# Nanobody edits against a DUF2299 family protein

The starting design was a 120-residue nanobody (VHH) that sat against a loop and neighbouring helix of a DUF2299 family protein from a Candidatus Lokiarchaeota archaeon. All structures and all gains or losses in binding were computed, and none was checked by experiment.

Target sequence (possibly a single domain): MKNLTEAAILERENLSKIILNDFISDNNDSIKSKYLLVIKSRTSDCLKLTIYPLNNNRIIKITLREEKISNENVNILINILKNLNVLHTSGLTSKGSNLFYECYLNYDLLEIEDQSLGIIGISINKLKDLIKNIKIEEITLNKRIDSKNEQLDSEY

Starting binder: DVQLVESGGGLVQPGGSLRLSCAASGDTRHINVMGWYRQAPGKQRELVATINIFGITKYADSVKGRFTISRDNAKNTVYLQMNSLRPEDTAVYYCNAVYILDSGEKLDYWGQGTLVTVSS

A model of the two together, with the target as the first chain:
């Protein structure tokens, strides 16, 4: 009988070690991918890591922020988002009438034979028409951080 | 309507570098791809590089590793950094933008072109 959950208590000092690899790979055939997408999110008093196996490393993040969004426009937004092949989403959240939404697309699962993105491109254009504050970015393959305090540009 | 204005062409020695710019103006919101094509005398226009709204780039094999396309969304401008230039890179370079209509139909917009000459 397989466990539904597994747990370990780790000293914080040892977090930098590769114990996580042994923890993830315990079911032998479930992770065969070359890459992992790791998404950190906060809930209540914990941090969650959601880990997706990826065969390719081209991930697009779309961030939506909108003030004073109407219920009608939320419904339109939901229908547009259904046309995207979303890998992961924050879910729609609102504080008052302000909208917050983030999603991740696997570019290689989009049927992109043409740089114009076909149907995905139309959906992105509809988002741009509906939501003023939209950010589209590619998630880059890892950064290396040298333990000798190698610094990134201080202007970040 | 979309207008495209190229700049940055000129005469350069083999092994040299140039940076082309293409500024888009007008109704630019539904431009999904921008890029560069080139045409040498007596030859067909050929793709050099494109960049889409996700920032994904595509290059002709002949320029991979030497040319880099980039964009500045705040200025609606794309750039082509051309390094290690060769005489066969001599051509008129045209900026292209692909506008997507609500129907899904594509409209191509072109600049007037900027001449790049690579010669001793």
């Amino acid at each position: 009988m397989k466990n539904l959950t597994e747990a370990a208590i780790l000293e914080r000092e040892n977090l930098s070690k590769i114990i996580l690899n042994d923890f993830i790979s315990d079911n032998n055939d479930s992770i065969k991918s070359k890459y992992l997408l790791v998404i950190k999110s906060r809930t209540s008093d914990c941090l969650k890591l959601t880990i997706y196996p990826l065969n390719n490393n081209r991930i697009i993040k779309i961030t939506l922020r909108e003030e004073k969004i109407s219920n009608e426009n939320v419904n339109i937004l939901i229908n547009i988002l259904k046309n995207l092949n979303v890998l992961h989403t924050s879910g729609l959240t609102s504080k008052g009438s302000n909208l917050f939404y983030e999603c991740y697309l696997n570019y290689d699962l989009l049927e992109i034979e043409d740089q114009s993105l076909g149907i995905i491109g139309i959906s992105i254009n509809k988002l741009k028409d509906l939501i003023k504050n939209i950010k589209i970015e590619e998630i880059t393959l890892n950064k290396r951080i040298d333990s000798k305090n190698e610094q990134l540009d201080s202007e970040y | 309507d979309v207008q495209l204005v190229e700049s940055g062409g000129g005469l350069v020695q083999p092994g040299g570098s140039l940076r082309l710019s293409c500024a888009a103006s007008g109704d630019t919101r539904h431009i999904n791809v921008m890029g560069w094509y080139r045409q040498a005398p007596g030859k067909q226009r050929e793709l050099v590089a494109t960049i889409n709204i996700f920032g994904i780039t595509k290059y002709a094999d002949s320029v991979k590793g030497r040319f880099t396309i980039s964009r500045d969304n705040a200025k609606n401008t794309v750039y082509l950094q051309m390094n290690s230039l060769r005489p066969e890179d001599t051509a008129v370079y045209y900026c292209n933008a692909v506008y997507i209509l609500d129907s899904g139909e594509k409209l191509d917009y072109w600049g007037q072109g900027t001449l790049v000459t690579v010669s001793s």

Numbering runs sequentially along each chain, without an antibody scheme. The binder's CDR1 met the target helix at Asn125 and Asp129. CDR2 reached a hydrophobic patch including target Ile60, Leu117, Ile120 and Ile136, and hydrogen-bonded to Gln115 in the loop. CDR3 touched that loop at Asp114 and Ser116.

Each step applied script-chosen edits to the template, the best design so far, and was compared with it.

## Step 1: R29H + H30L + I56W

In CDR1, Arg29 had formed a salt bridge with target Asp129, while His30 hydrogen-bonded to Asp129 and leaned on Asn125. Ile56 in CDR2 had rested on target Tyr107, with a backbone hydrogen bond to Gln115.

The set was predicted to impair binding severely, and no reliable pose emerged. Weakened polar pairing with Asp129 or tryptophan's bulk could have been responsible.

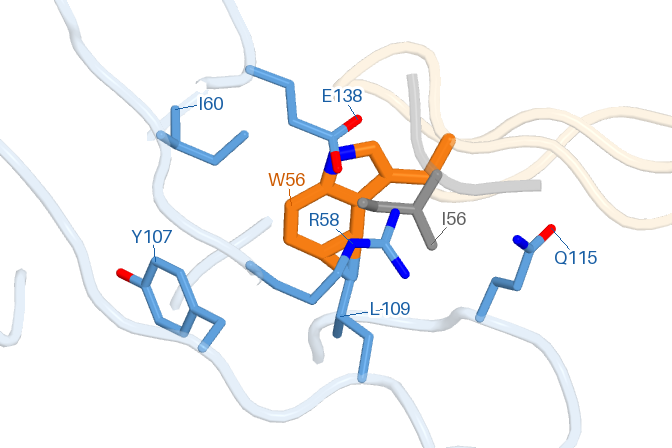
I56W near target Arg58, Tyr107 and Gln115, with the old side chain gray, the new one orange and target residues blue. Dashes in these pictures mark polar contacts in a single prediction; the text follows the consensus of the predictions, so the two can differ.

## Step 2: N32F

Asn32 in CDR1 had only grazed target Gln115, Ser116, Gly121 and Asn125. With phenylalanine there, the binder was far less likely to bind, by the model, and could not be placed confidently. The space between the target's loop and helix was probably too tight for a ring.

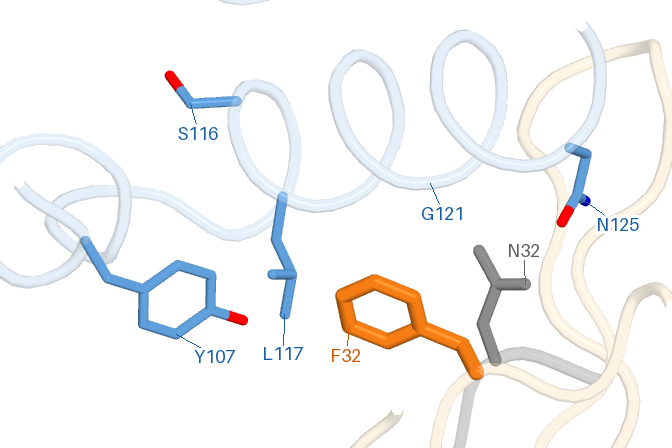
N32F beside target Ser116, Gly121 and Asn125.

## Step 3: H30Y + F54S + I56Q

His30 had engaged the target helix, and Ile56 had touched target Tyr107 and Gln115. Phe54, at the tip of CDR2, had nestled among target Ile60, Tyr107, Leu117, Ile120, Ile124 and Ile136.

These edits were predicted to be very harmful and left the pose uncertain. Serine would leave the hydrophobic patch largely uncovered, a plausible cause, though the other edits may have contributed.

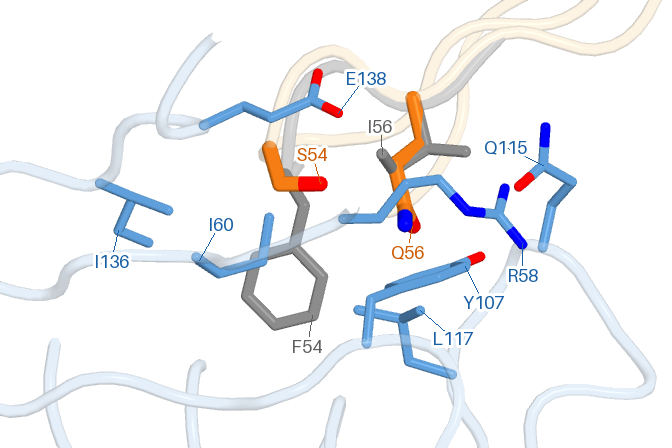
F54S + I56Q laid onto the earlier design's pose, near target Ile60, Tyr107, Gln115 and Leu117.

## Step 4: N52I

Asn52 in CDR2 had lain against target Gln115 and hydrogen-bonded to it. Isoleucine was predicted to impair binding sharply, with no dependable pose. Its branched hydrocarbon side chain cannot hydrogen-bond, which suggested that this site needed the amide's polarity or shape.

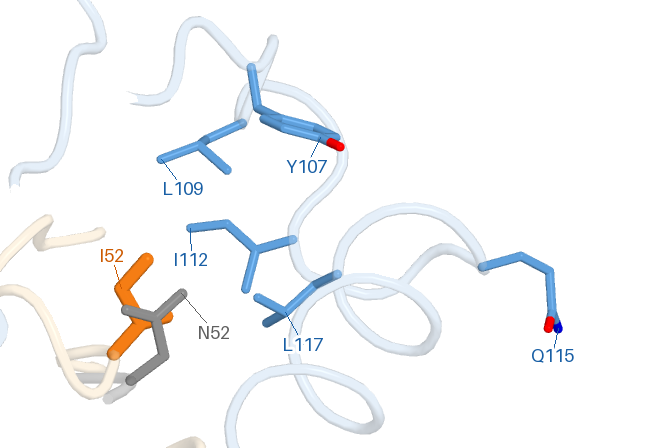
N52I beside target Tyr107, Gln115 and Leu117.

## Step 5: F54L

This edit replaced the CDR2 ring that sat in the target's hydrophobic patch. It was predicted to be harmless but offered no gain, so the template stayed.

Leu54 kept target Ile60, Leu117, Ile124 and Ile136 but no longer reached Tyr107 or Ile120. Elsewhere, His30 settled against target Asp129, while Ile53 lost its packing on target Leu117 and Lys106 its packing on Ser116. A sizeable nonpolar side chain apparently sufficed without being aromatic.

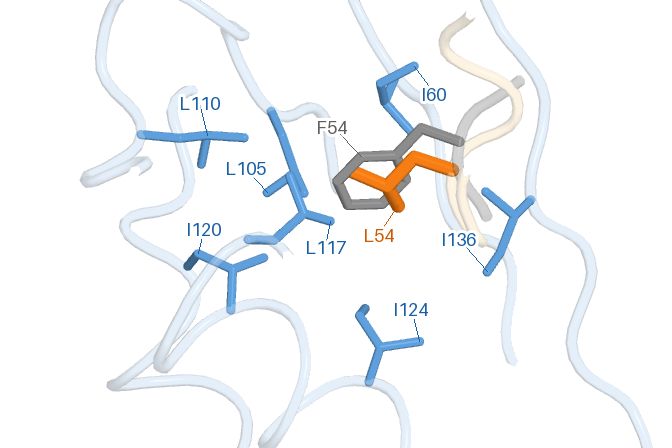
F54L among target Ile60, Leu117, Ile120, Ile124 and Ile136.

## Step 6: H30S + T50Y + N52S

His30 had contacted target Asn125 and Asp129, and Thr50 and Asn52 in CDR2 had both hydrogen-bonded to target Gln115. The model made this variant much less likely to bind and found no convincing placement. The serines may have been too short to reach their partners, or tyrosine may have crowded Gln115.

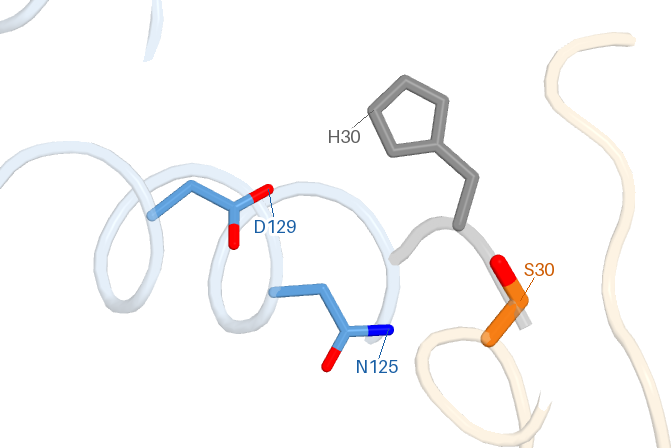
H30S beside target Asn125 and Asp129.

## Step 7: Y99R

Tyr99 in CDR3 had made no lasting contact with the target. Arginine was predicted to improve binding, and this design became the template.

Arg99 itself only brushed target Asn125. Arg29, however, gained hydrogen bonds involving target Lys128 and the backbone of Ile131 and Lys132. Phe54 lost target Ile124, and Lys106 lost target Ser116. The benefit may have come from a small reseating of the binder, since Arg99's own contact hardly explained it.

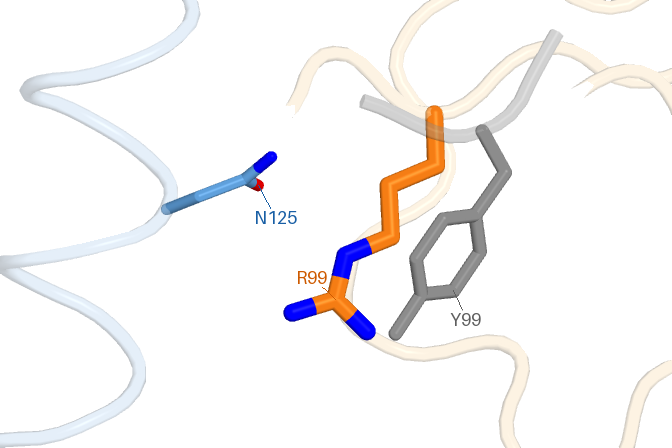
Y99R near target Asn125.

## Step 8: R29N + I51S + I53V

Arg29 had lain along target Lys128 and bonded to the backbone of Lys128, Ile131 and Lys132. In CDR2, Ile51 had skimmed target Gln115, and Ile53 had covered target Leu117 and Ile124.

The combination was predicted to impair binding. Asn29 still touched Lys128 but made none of those hydrogen bonds, Ser51 remained marginal, and Val53 kept only Ile124. His30's hold on the helix loosened, although Phe54 regained Ile124. The shorter side chains at 29 and 53 probably lacked reach.

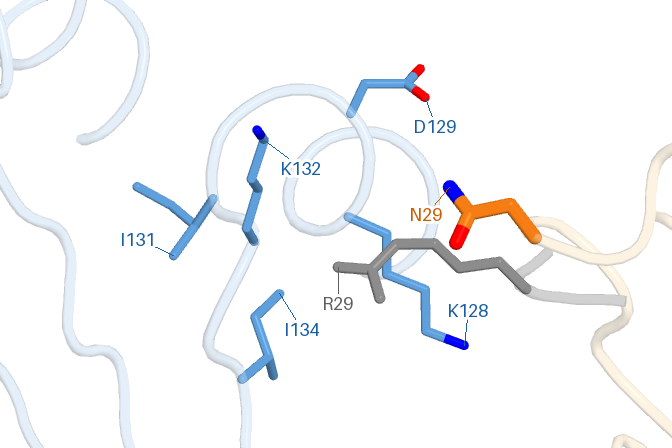
R29N near target Lys128, Ile131 and Lys132.

## Step 9: N32Y + I100V + G104Y

In this template, Asn32 had rested on target Ser116 and hydrogen-bonded to Asn125 and the Gly121 backbone. In CDR3, Ile100 had lain across target Ser116, Gly118, Gly121 and Ile122, which Gly104 just reached.

The prediction was that these edits would be strongly harmful, and no pose was trustworthy. Tyr32 echoed the ring tried in step 2, making crowding there a likely but unisolated cause.

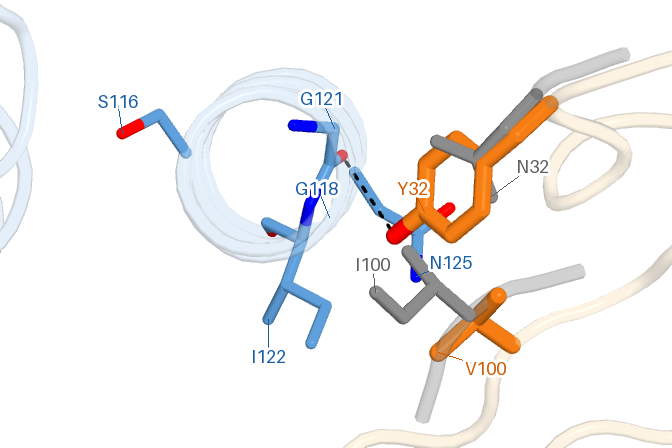
N32Y + I100V near target Ser116, Gly118, Gly121, Ile122 and Asn125.

## Step 10: F54Y

Phe54 had been surrounded by target Ile60, Tyr107, Leu117, Ile120 and Ile136. Adding a hydroxyl left the binder far less likely to bind, by the model, with its position unresolved. Since leucine had been tolerated, the patch probably could not accommodate the extra length or a buried polar group.

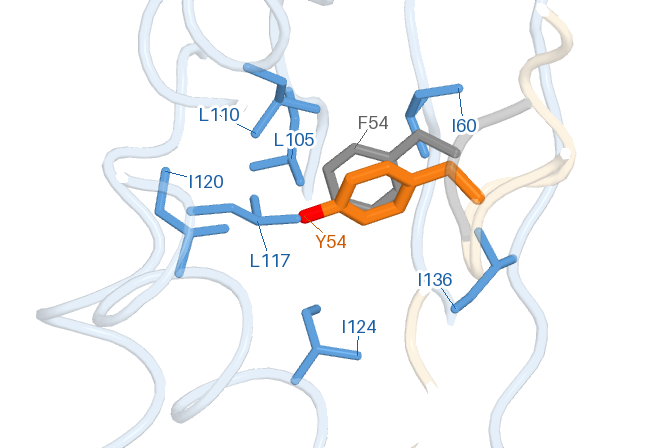
F54Y among target Ile60, Leu117, Ile120 and Ile136.

## Step 11: N32D + I56L + R99K

Asn32 had bridged the target's loop and helix, Ile56 had touched target Leu109 and Gln115, and Arg99 had been at the edge of target Asn125. Together the edits were predicted to impair binding greatly.

Asp32 bonded to target Ser116 and the Leu117 backbone instead of the helix. Leu56 rested on target Tyr107 and Gln115, and Lys99 found no steady partner. Arg29 lost its bonds to target Ile131 and Lys132, and His30 its backbone bond to Asn125. CDR1 seemed to have loosened from the helix, perhaps because aspartate lacks asparagine's hydrogen-bond donor, or because Arg99 was gone.

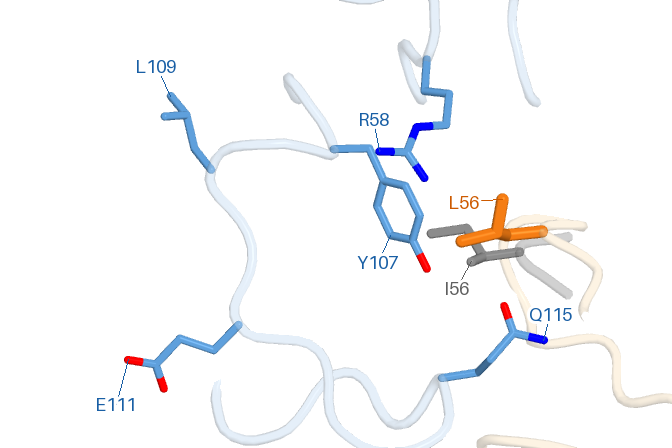
I56L near target Tyr107, Leu109 and Gln115.

## Step 12: I100Y

Ile100 in CDR3 had covered the glycine-rich target surface from Ser116 to Ile122. Tyrosine was predicted to be very harmful.

Tyr100 retained only Gly118 and Ile122. Although Asn32 gained packing on target Gly121, Val33 lost target Gln115 and Ser116, and Thr50 lost its bond to Gln115. The larger ring may have propped the binder away from the loop.

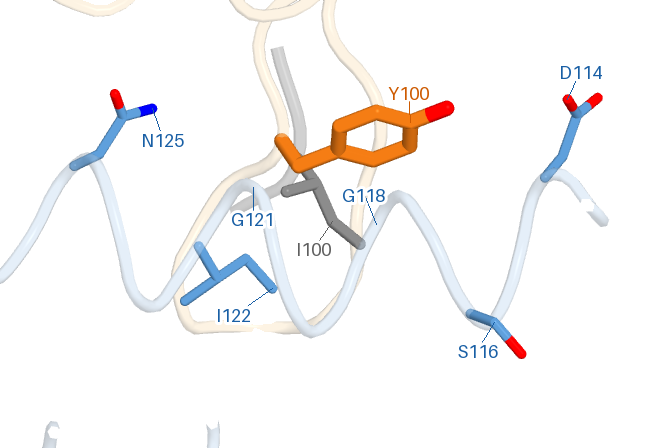
I100Y against target Ser116, Gly118, Gly121 and Ile122.

## Step 13: I56N + T57I + D108H

Ile56 had leaned on target Leu109, with a backbone bond to Gln115. Its neighbour Thr57 had scarcely met target Gln115, and Asp108 in CDR3 had no stable contact. The set was predicted to be helpful and was carried forward, alongside Y99R, as the template.

Asn56 kept the backbone bond, rested on target Tyr107 and hydrogen-bonded to target Arg58, Tyr107 and Gln115. Ile57 stayed peripheral and His108 made no steady contact. Phe54 gained target Leu105 and Lys58 bonded to the target's Glu113 backbone, while His30 lost a bond to the Asn125 backbone. A short amide suited to this polar rim was the likeliest explanation, although I56N was never tested alone.

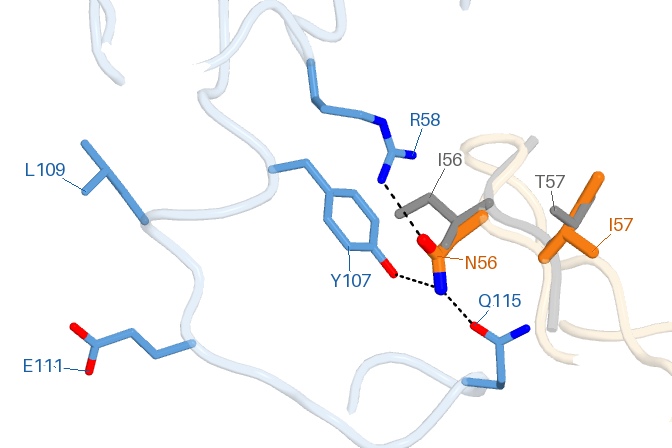
I56N + T57I near target Arg58, Tyr107 and Gln115.

## Step 14: N52Q + F54N + K106Y

Asn52 had bonded to target Tyr107 and Gln115, Phe54 had filled the hydrophobic patch, and Lys106 in CDR3 had formed a salt bridge with target Asp114.

Binding was predicted to be badly impaired, and no confident arrangement was found. Lengthening the amide at 52, putting a polar group in the patch or removing the charge pair could each have contributed.

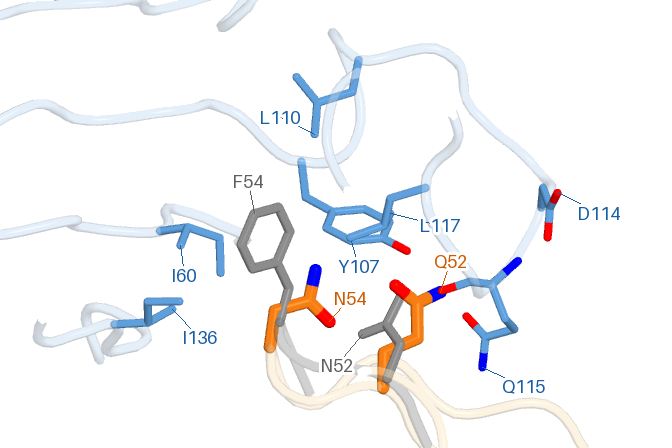
F54N + N52Q laid onto the earlier design's pose, near target Ile60, Tyr107, Gln115 and Leu117.

## Step 15: H30L + N32Q + T50G

His30 and Asn32 had both hydrogen-bonded to the target helix, and Thr50 to target Gln115. By the model, this variant was much less likely to bind, and it had no clear pose. Leucine and glycine removed polar side chains, and glutamine may have been too long for position 32.

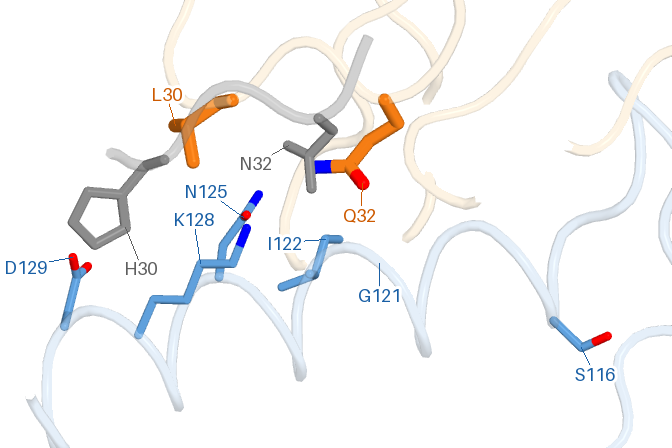
N32Q + H30L near target Ser116, Gly121, Asn125 and Asp129.

## The resulting design

The best design came from step 13 and carried I56N + T57I + Y99R + D108H. It was far more likely to bind than the start, by the model, though confidence in its interface was only moderate.

Final binder: DVQLVESGGGLVQPGGSLRLSCAASGDTRHINVMGWYRQAPGKQRELVATINIFGNIKYADSVKGRFTISRDNAKNTVYLQMNSLRPEDTAVYYCNAVRILDSGEKLHYWGQGTLVTVSS

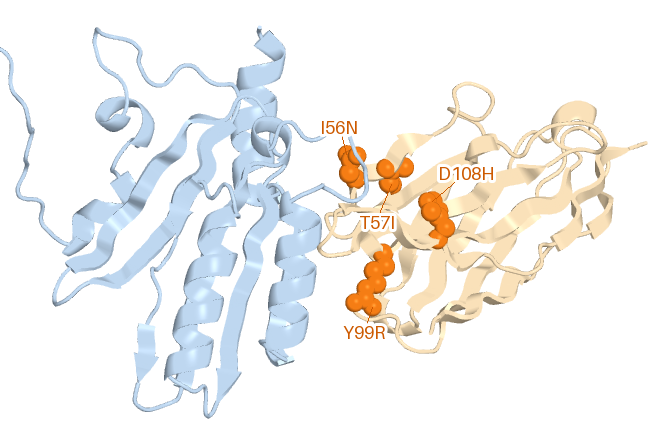
The whole final complex, with the target pale blue, the binder pale orange and side chains differing from the start as orange spheres.

## What the target wants from a binder

The predictions favored a nonpolar centre ringed by closely fitted hydrogen bonds. The target's hydrophobic patch took phenylalanine or leucine at binder position 54, with Ile53 alongside. Around target Gln115 and Tyr107, the favored side chains were short and polar: Thr50, Asn52 and probably Asn56.

Along the target helix, the models preferred compact Asn32 and Ile100, with Arg29 and His30 supplying hydrogen bonds, and Lys106 paired with Asp114 in the target loop. Support for Arg29, His30, Thr50, Ile53 and Lys106 came only from contacts and combined edits. Arginine was favored over tyrosine at 99, apparently indirectly.

The predictions argued most clearly against aromatic rings at 32 and 100, isoleucine at 52 and tyrosine at 54. Even a position that hardly seemed to touch the target could have little room to spare.